Researcher: The target is a carrier domain-containing protein from the Terrabacteria group, and the binder is an 83-residue minibinder.

Target sequence: MTAYRKDETIYAEIEKAISNIRDLDLTQFDQNLRNQQLTDPPFNLSSSDLVRLLIYLESRFSVYVEYSSIENLGFNSVEEVKKVIEQSETIEQWEADHEKYSSI

Starting binder sequence: SFAIMWLVAKEAFVVLRERGELTVDIRRAISRVARENGIPQPNEAQIRDIFESIIEVLEENGYDVEVLQDDDEALILRIRPRQ

Co-folded model of the target and the binder:
């Protein structure tokens, strides 16, 4: 199996999503912004923005993110978001391993 | 409030993808999600913030959201695809 630049693709999708949510051009910032807190300048994402980001990325990568992943890894920097996505099961795998949603 | 907001929204999106529409009491959903995940029950200000943010997220993702009840007993939304 050819090893390809999966890490670079994941970062690019995250940064694109953030720039779309906040109308930012992330290419103008230092590449070291990956550890910057998303709720701080220059990103200034709100809690609802983080939810939008999570839902978009779940759909884009077809993964199901569990609360324990966010609790253990965090979700308030590009690097934390990338790690959460990498650790998550696909939606199909998650549904096979778990009971369906119940009460919404 | 981010965690509860996200988990409730996430469950709503799963149902909406499968069934196309959803009517849900956000107060009950918040309470259940918090309990199931060991998160402290939110106060009324936090509940209000979660409720309004969930509406915003749903509308931004192409759903029409109708508020059927908005009081201290229930926060009921009817969610359907936008035309």
């Amino acid at each position: 199996m050819t090893a390809y630049r999966k890490d670079e693709t994941i970062y690019a999708e995250i940064e694109k999503a953030i720039s779309n949510i906040r109308d930012l051009d992330l290419t103008q910032f230092d590449q070291n912004l990956r550890n910057q807190q998303l709720t701080d300048p220059p990103f200034n994402l709100s809690s609802s923005d983080l939810v939008r980001l999570l839902i978009y990325l779940e759909s884009r990568f077809s993964v199901y993110v569990e609360y324990s992943s966010i609790e253990n890894l965090g979700f308030n920097s590009v690097e934390e978001v990338k790690k959460v996505i990498e650790q998550s099961e696909t939606i199909e795998q998650w549904e096979a391993d778990h009971e369906k949603y119940s009460s919404i | 409030s981010f965690a509860i907001m996200w988990l409730v929204a996430k469950e709503a999106f799963v149902v909406l993808r499968e069934r196309g529409e959803l009517t849900v009491d956000i107060r009950r959903a918040i309470s259940r999600v918090a309990r199931e995940n060991g998160i402290p029950q939110p106060n009324e200000a936090q509940i209000r913030d979660i409720f309004e943010s969930i509406i915003e997220v749903l509308e931004e993702n192409g759903y029409d959201v109708e508020v059927l009840q908005d009081d201290d007993e229930a926060l009921i939304l009817r969610i359907r695809p936008r035309q």

How does the starting design sit?

Modeller: Binder helix 1 supplies most of the interface. Its Phe2, Met5, Trp6 and Phe13 cover a largely hydrophobic target patch that includes Leu50, Val51, Leu54, Ile55 and Ile70, while its Lys10 pairs with target Glu58. Binder helix 2 and the following loop meet target Tyr67, and helix 3 rests against target Val51 and Arg52. All structures and binding effects here are computed, and only experiments could confirm them.

Researcher: What do Lys10→Val and Val14→Met do in helix 1?

Modeller: They are predicted to be deleterious. Lys10 has a salt bridge to target Glu58 and a hydrogen bond to the backbone of target Val65, neither of which valine's side chain can make. Val14 lies against target Tyr101. The mutant cannot be placed reliably, so blaming the lost polar contacts is an inference.

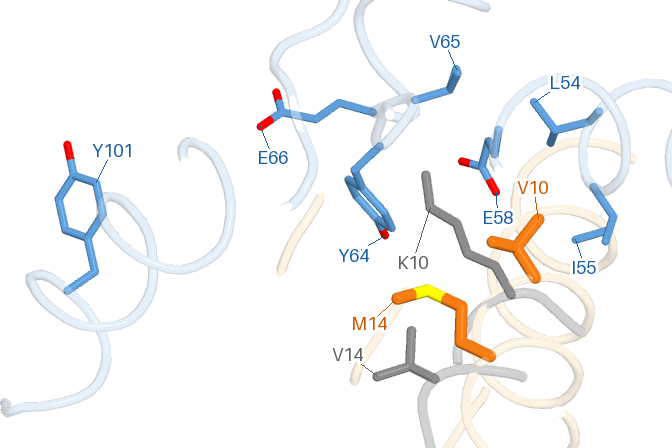
Lys10→Val and Val14→Met near target Glu58, Tyr64, Val65 and Tyr101, with old side chains gray, new ones orange and target residues blue. Here and below, any dashes link polar atoms that lie close in one sampled model; only those that persist from model to model count as bonds in the text.

Researcher: And Glu11→Lys with Glu18→Ile, in the same helix?

Modeller: That pair is computed to be unfavorable. Glu11 normally touches target Tyr101 and Ile104, while Glu18 has no lasting contact. The mutant's position is uncertain, leaving the cause unclear.

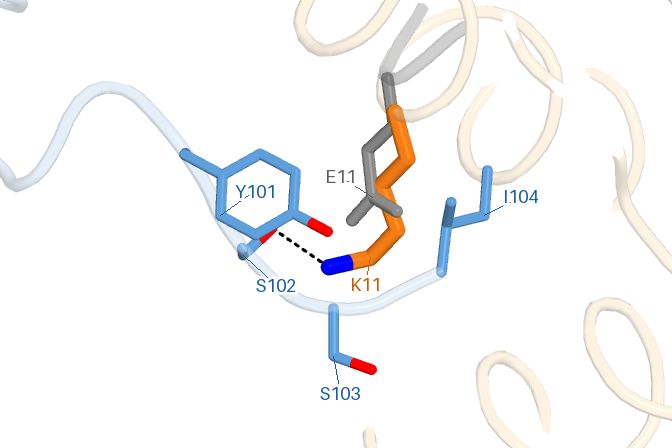
Glu11→Lys beside target Tyr101, Ser102, Ser103 and Ile104.

Researcher: What about Phe2→Trp and Phe13→Tyr?

Modeller: The prediction is neutral. Trp2 keeps target Leu50, Ile70 and Phe75 but trades Val51 for Ser47, and Tyr13 still meets target Ile55. Both sites seem to accept another aromatic ring.

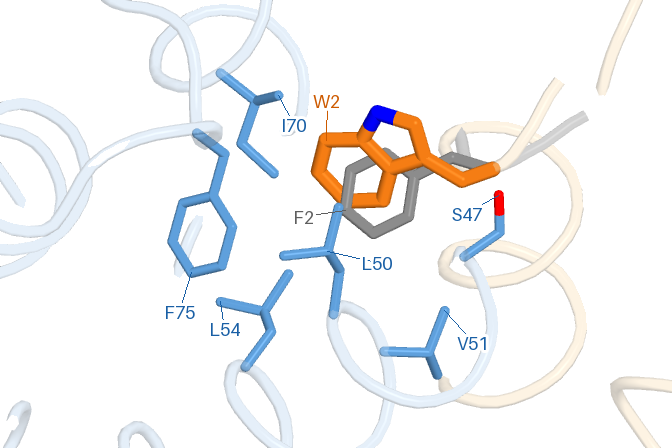
Phe2→Trp among target Ser47, Leu50, Val51, Ile70 and Phe75.

Researcher: Suppose Glu11→Lys comes with Gln46→Glu, in helix 3.

Modeller: This is predicted to be harmless. Lys11 leaves target Tyr101, keeps Ile104 and hydrogen-bonds to the backbone of target Ser103. Position 46 has no regular partner either way. Lysine thus looks tolerable at 11, which casts suspicion on Glu18→Ile in the earlier pair.

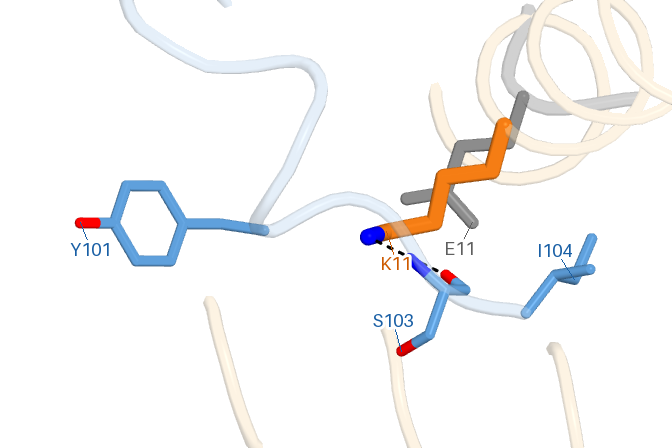
Glu11→Lys with target Tyr101, Ser103 and Ile104.

Researcher: How about Arg17→Trp in helix 1 and Asn37→Gly in helix 2?

Modeller: Together they are predicted to be harmful. Arg17 has no consistent contact, whereas Asn37 touches target Tyr67. Glycine removes that side chain and may loosen the helix, though there is no dependable model of this complex to check against.

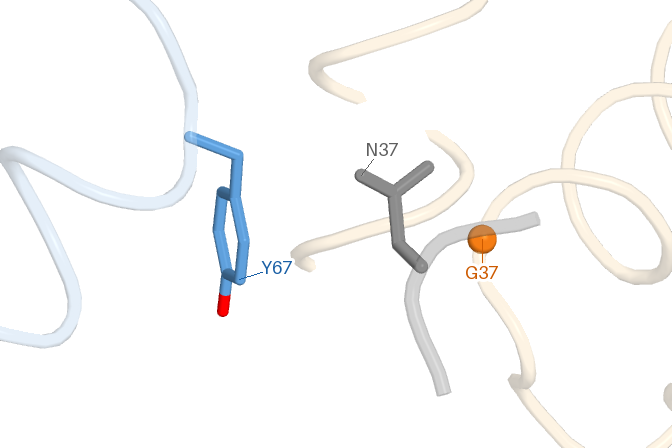
Asn37→Gly next to target Tyr67.

Researcher: And Leu7→His in helix 1 with Glu60→Leu in helix 3?

Modeller: These are computed to be neutral, so the start remains the running best. His7 stays against target Tyr67. Leu60 gives up the salt bridge to target Arg52, while another appears between binder Arg17 and target Glu95, perhaps compensating.

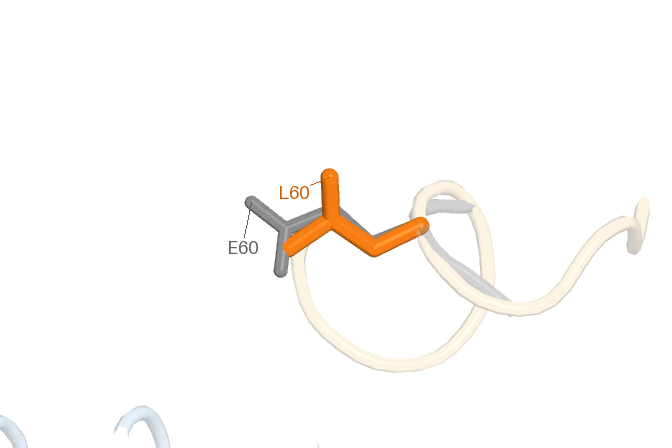
Glu60→Leu, with the old binder laid onto the new pose and no target residue near enough to draw.

Researcher: What happens with Lys10→Arg and Glu60→Ala?

Modeller: This mutant is predicted to be beneficial and becomes the running best. Arg10 retains lysine's contacts with target Glu58, Tyr64 and Val65 and adds a hydrogen bond to Tyr64, plausibly because its broad guanidinium group can serve several acceptors. Ala60 still touches target Arg52, without the salt bridge. Neither substitution can be credited alone.

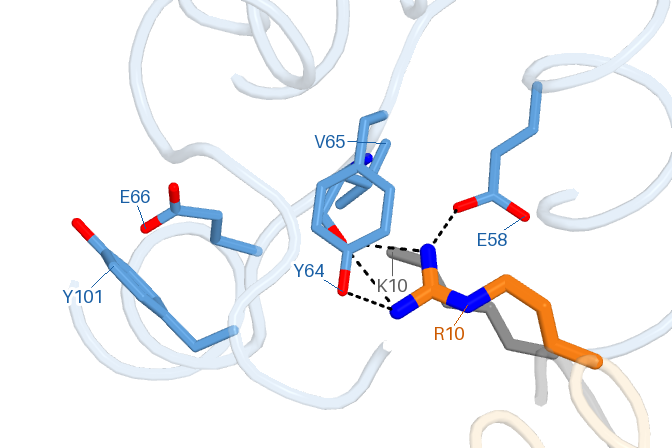
Lys10→Arg facing target Glu58, Tyr64 and Val65.

Researcher: From there, what of Arg10→Met with Val57→Ser in helix 3?

Modeller: They are computed to be strongly unfavorable. Methionine cannot reproduce arginine's polar network, and serine is a poor replacement for Val57's packing against target Ser48, Val51 and Arg52. Either loss could matter, but no trustworthy arrangement emerges for the mutant.

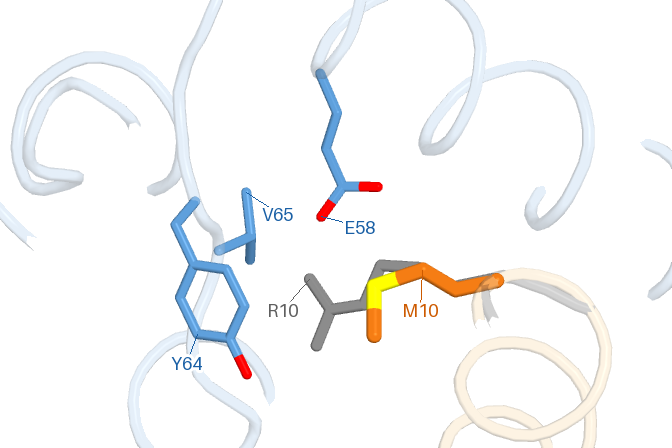
Arg10→Met near target Glu58, Tyr64 and Val65, with the mutant laid onto the earlier design's pose.

Researcher: How do Trp6→Tyr and the loop substitution Ile39→Val fare?

Modeller: The predicted effect is deleterious. Tyr6 keeps most of tryptophan's neighbors, loses target Tyr67, and gains target Ile55 and a hydrogen bond to Glu58. Val39 still meets target Tyr67. The contacts offer no clear explanation, although the larger indole may fill the site better.

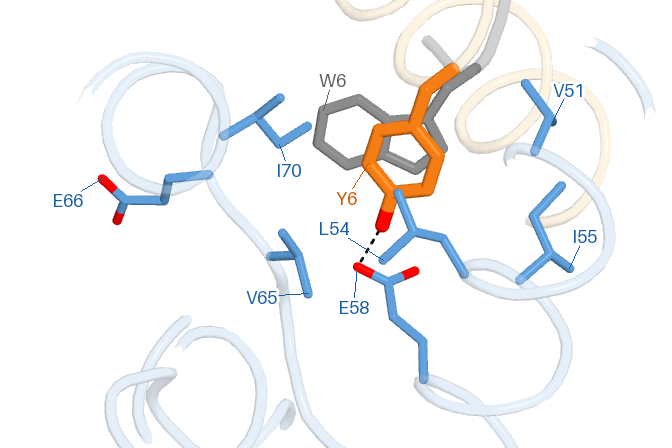
Trp6→Tyr among target Val51, Leu54, Ile55, Glu58, Val65 and Ile70.

Researcher: And Trp6→Ile with Phe13→Met?

Modeller: That is predicted to be harmful. Where Trp6 spans target Val51, Leu54, Val65, Tyr67 and Ile70, Ile6 reaches only Leu54. Met13 preserves the contact with target Ile55, so lost coverage at position 6 is the likelier cause.

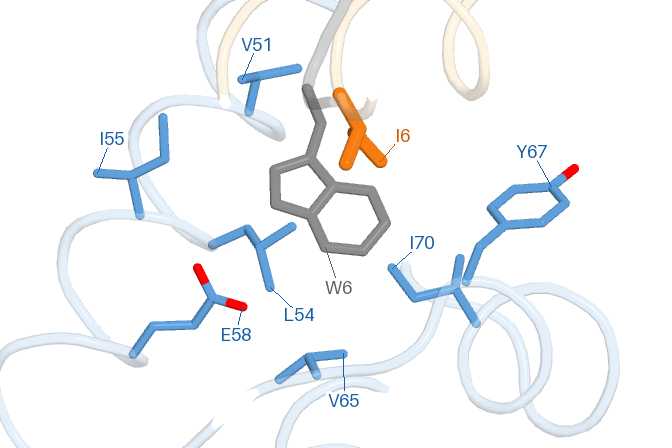
Trp6→Ile with target Val51, Leu54, Val65, Tyr67 and Ile70.

Researcher: What about Val14→Arg with Ser53→Gly in helix 3?

Modeller: The pair is computed to be highly favorable, and both substitutions carry forward. Val14 has no stable partner in the preceding design, but the longer Arg14 hydrogen-bonds to target Ser102. Position 53 only grazes target Ser48 before and after, yet binder Glu56 now settles against that serine. Glycine may allow a closer approach, though the two effects cannot be separated.

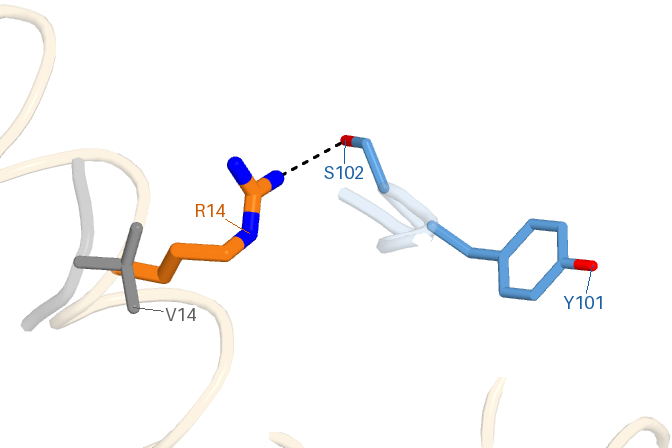
Val14→Arg beside target Tyr101 and Ser102.

Researcher: What follows from Arg10→Val with Leu22→Tyr, in strand 1?

Modeller: A severely deleterious effect is predicted. Val10 loses target Glu58, Tyr64 and Val65, and Tyr22 loses leucine's contact with target Ile104. Binder Glu56 also leaves target Ser48 and lies near target Asp49, where like charges may repel.

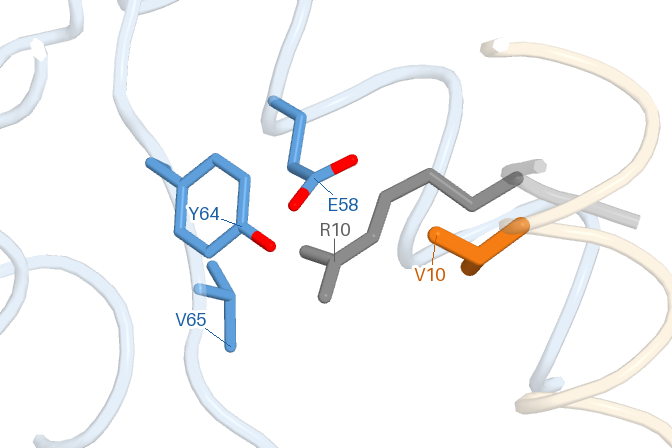
Arg10→Val opposite target Glu58, Tyr64 and Val65.

Researcher: And Met5→Ala with Arg32→Glu, in helix 2?

Modeller: They are predicted to be harmless, but are not kept. Met5 covers target Ser47, Ser48 and Val51, whereas Ala5 just brushes Val51. Glu32 drops arginine's hydrogen bond to the backbone of target Ser103. These contacts seem dispensable, or are offset as binder Trp6 reaches target Ile55.

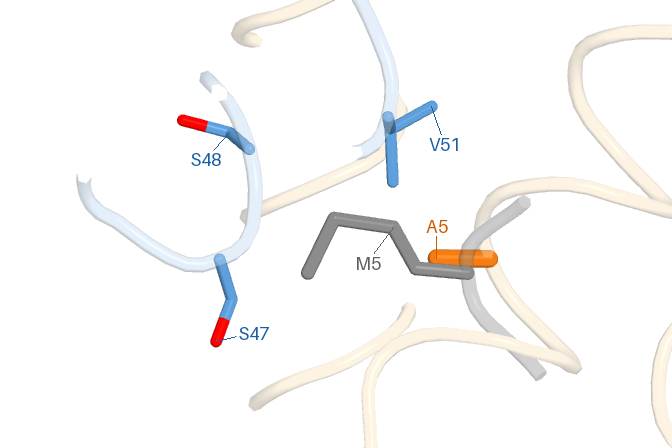
Met5→Ala near target Ser47, Ser48 and Val51.

Researcher: How about Phe13→Asp with the reversal Gly53→Ser?

Modeller: This mutant is computed to be unfavorable. Asp13 loses target Ile55, a hydrophobic neighbor ill suited to a carboxylate. Ser53 still skims target Ser48, but binder Met5 and Glu56 no longer rest on it. Both substitutions may contribute.

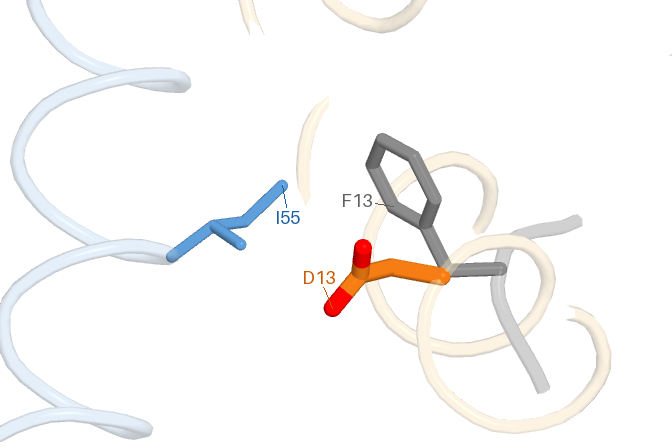
Phe13→Asp beside target Ile55.

Researcher: What do Glu11→Asp and Leu22→Val do?

Modeller: Their predicted effect is neutral, and the running best stands. The shorter Asp11 keeps target Ile104 but loses a hydrogen bond to target Ser102, and Val22 no longer reaches Ile104. These contacts with the target's tail appear to matter little.

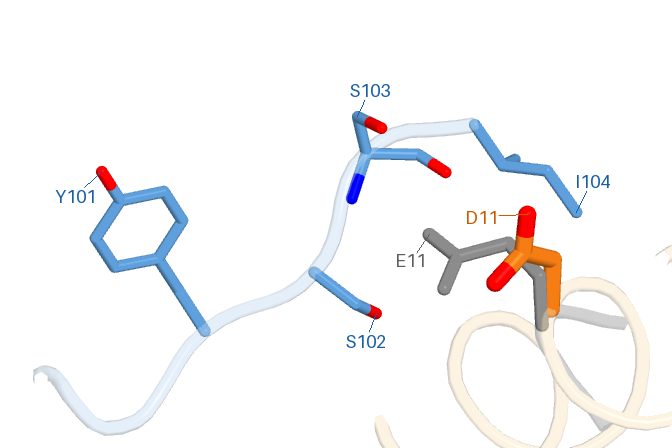
Glu11→Asp alongside target Tyr101, Ser102, Ser103 and Ile104.

Researcher: And Phe13→Leu with Asn37→Tyr?

Modeller: That combination is predicted to be helpful, giving a new running best. Leu13 maintains hydrophobic contact with target Ile55. Tyr37 lies against target Tyr67, which Asn37 hardly reaches in the preceding design. Added aromatic packing is a plausible reason, but neither substitution is seen alone.

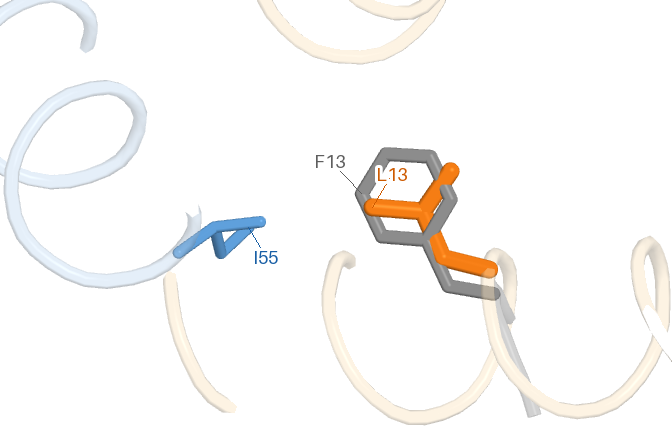
Phe13→Leu next to target Ile55.

Researcher: What about Gly53→Thr and Glu56→Asn, both in helix 3?

Modeller: They are computed to be unfavorable. Thr53 gains contact with target Ser48 and Val51, but Asn56 loses glutamate's hydrogen bond to Ser48, and binder Met5 and Val57 also lose that serine. Threonine may act as a wedge, or asparagine may be too short.

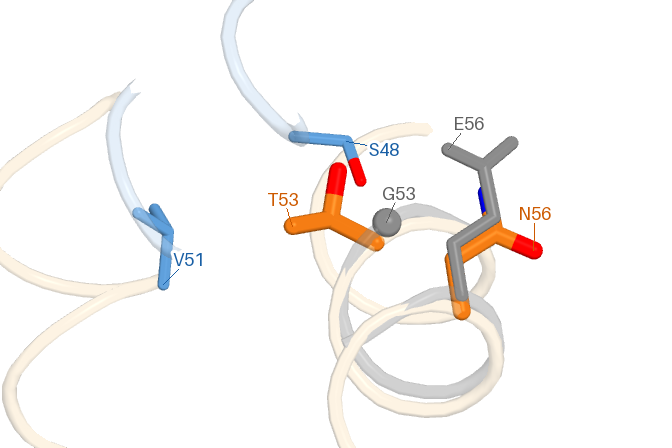
Gly53→Thr and Glu56→Asn near target Ser48 and Val51.

Researcher: And Arg10→Leu with Ile39→Pro?

Modeller: These are predicted to be very harmful. Leu10 abandons target Glu58, Tyr64 and Val65 for the hydrophobic Leu54 and Ile55, and Pro39 loses target Tyr67. The binder shifts, taking its Phe2 off target Leu50, Val51 and Phe75. Arginine's network may hold helix 1 in register, although proline could also distort the loop.

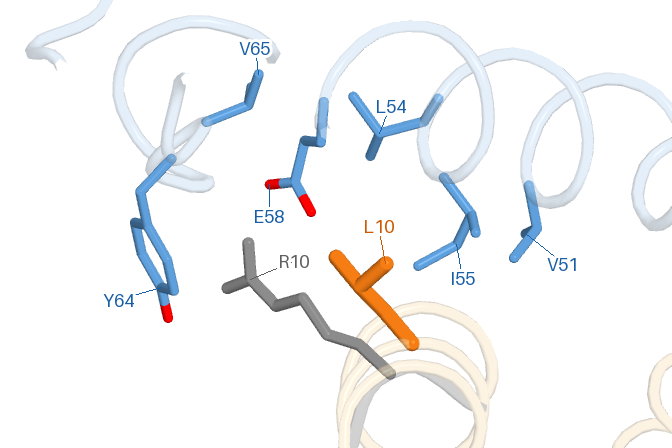
Arg10→Leu among target Leu54, Ile55, Glu58, Tyr64 and Val65.

Researcher: Which design comes out best overall?

Modeller: The one carrying Lys10→Arg, Phe13→Leu, Val14→Arg, Asn37→Tyr, Ser53→Gly and Glu60→Ala. Together these are predicted to be strongly beneficial relative to the start, and the interface is modelled with confidence.

Final binder sequence: SFAIMWLVAREALRVLRERGELTVDIRRAISRVAREYGIPQPNEAQIRDIFEGIIEVLEANGYDVEVLQDDDEALILRIRPRQ

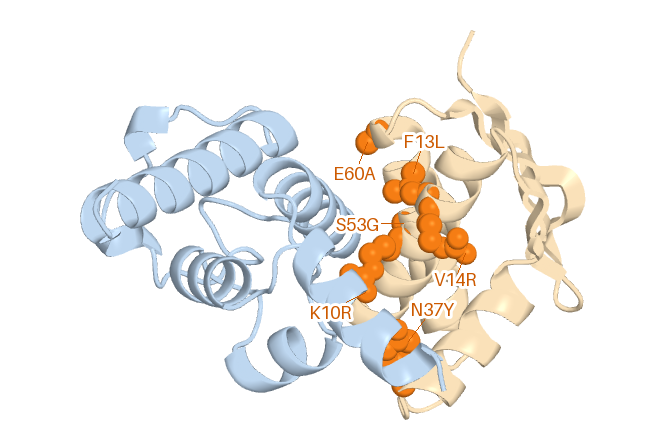
The final complex, with the target pale blue, the binder pale orange and side chains that differ from the start as orange spheres.

Researcher: So what does this target want from a binder?

Modeller: The predictions favor a hydrophobic face on helix 1 with a positive anchor beside it. That means an aromatic ring at binder position 2, tryptophan at 6, and leucine or an aromatic residue at 13, over target Ile55. Arginine at 10 engages target Glu58, Tyr64 and the Val65 backbone together.

Around that core, they favor binder Tyr37 and Ile39 against target Tyr67, and Gly53, Glu56, Val57 and Ala60 along target Ser48, Val51 and Arg52. Binder Arg14 accompanies a large predicted gain, but its hydrogen bond is not among the final design's contacts, so its role is uncertain.

Because the substitutions come in pairs, these preferences are inferences. The predictions argue most consistently against a nonpolar residue at binder position 10, and also against a smaller side chain at 6, a negative charge at 13 and added bulk at 53.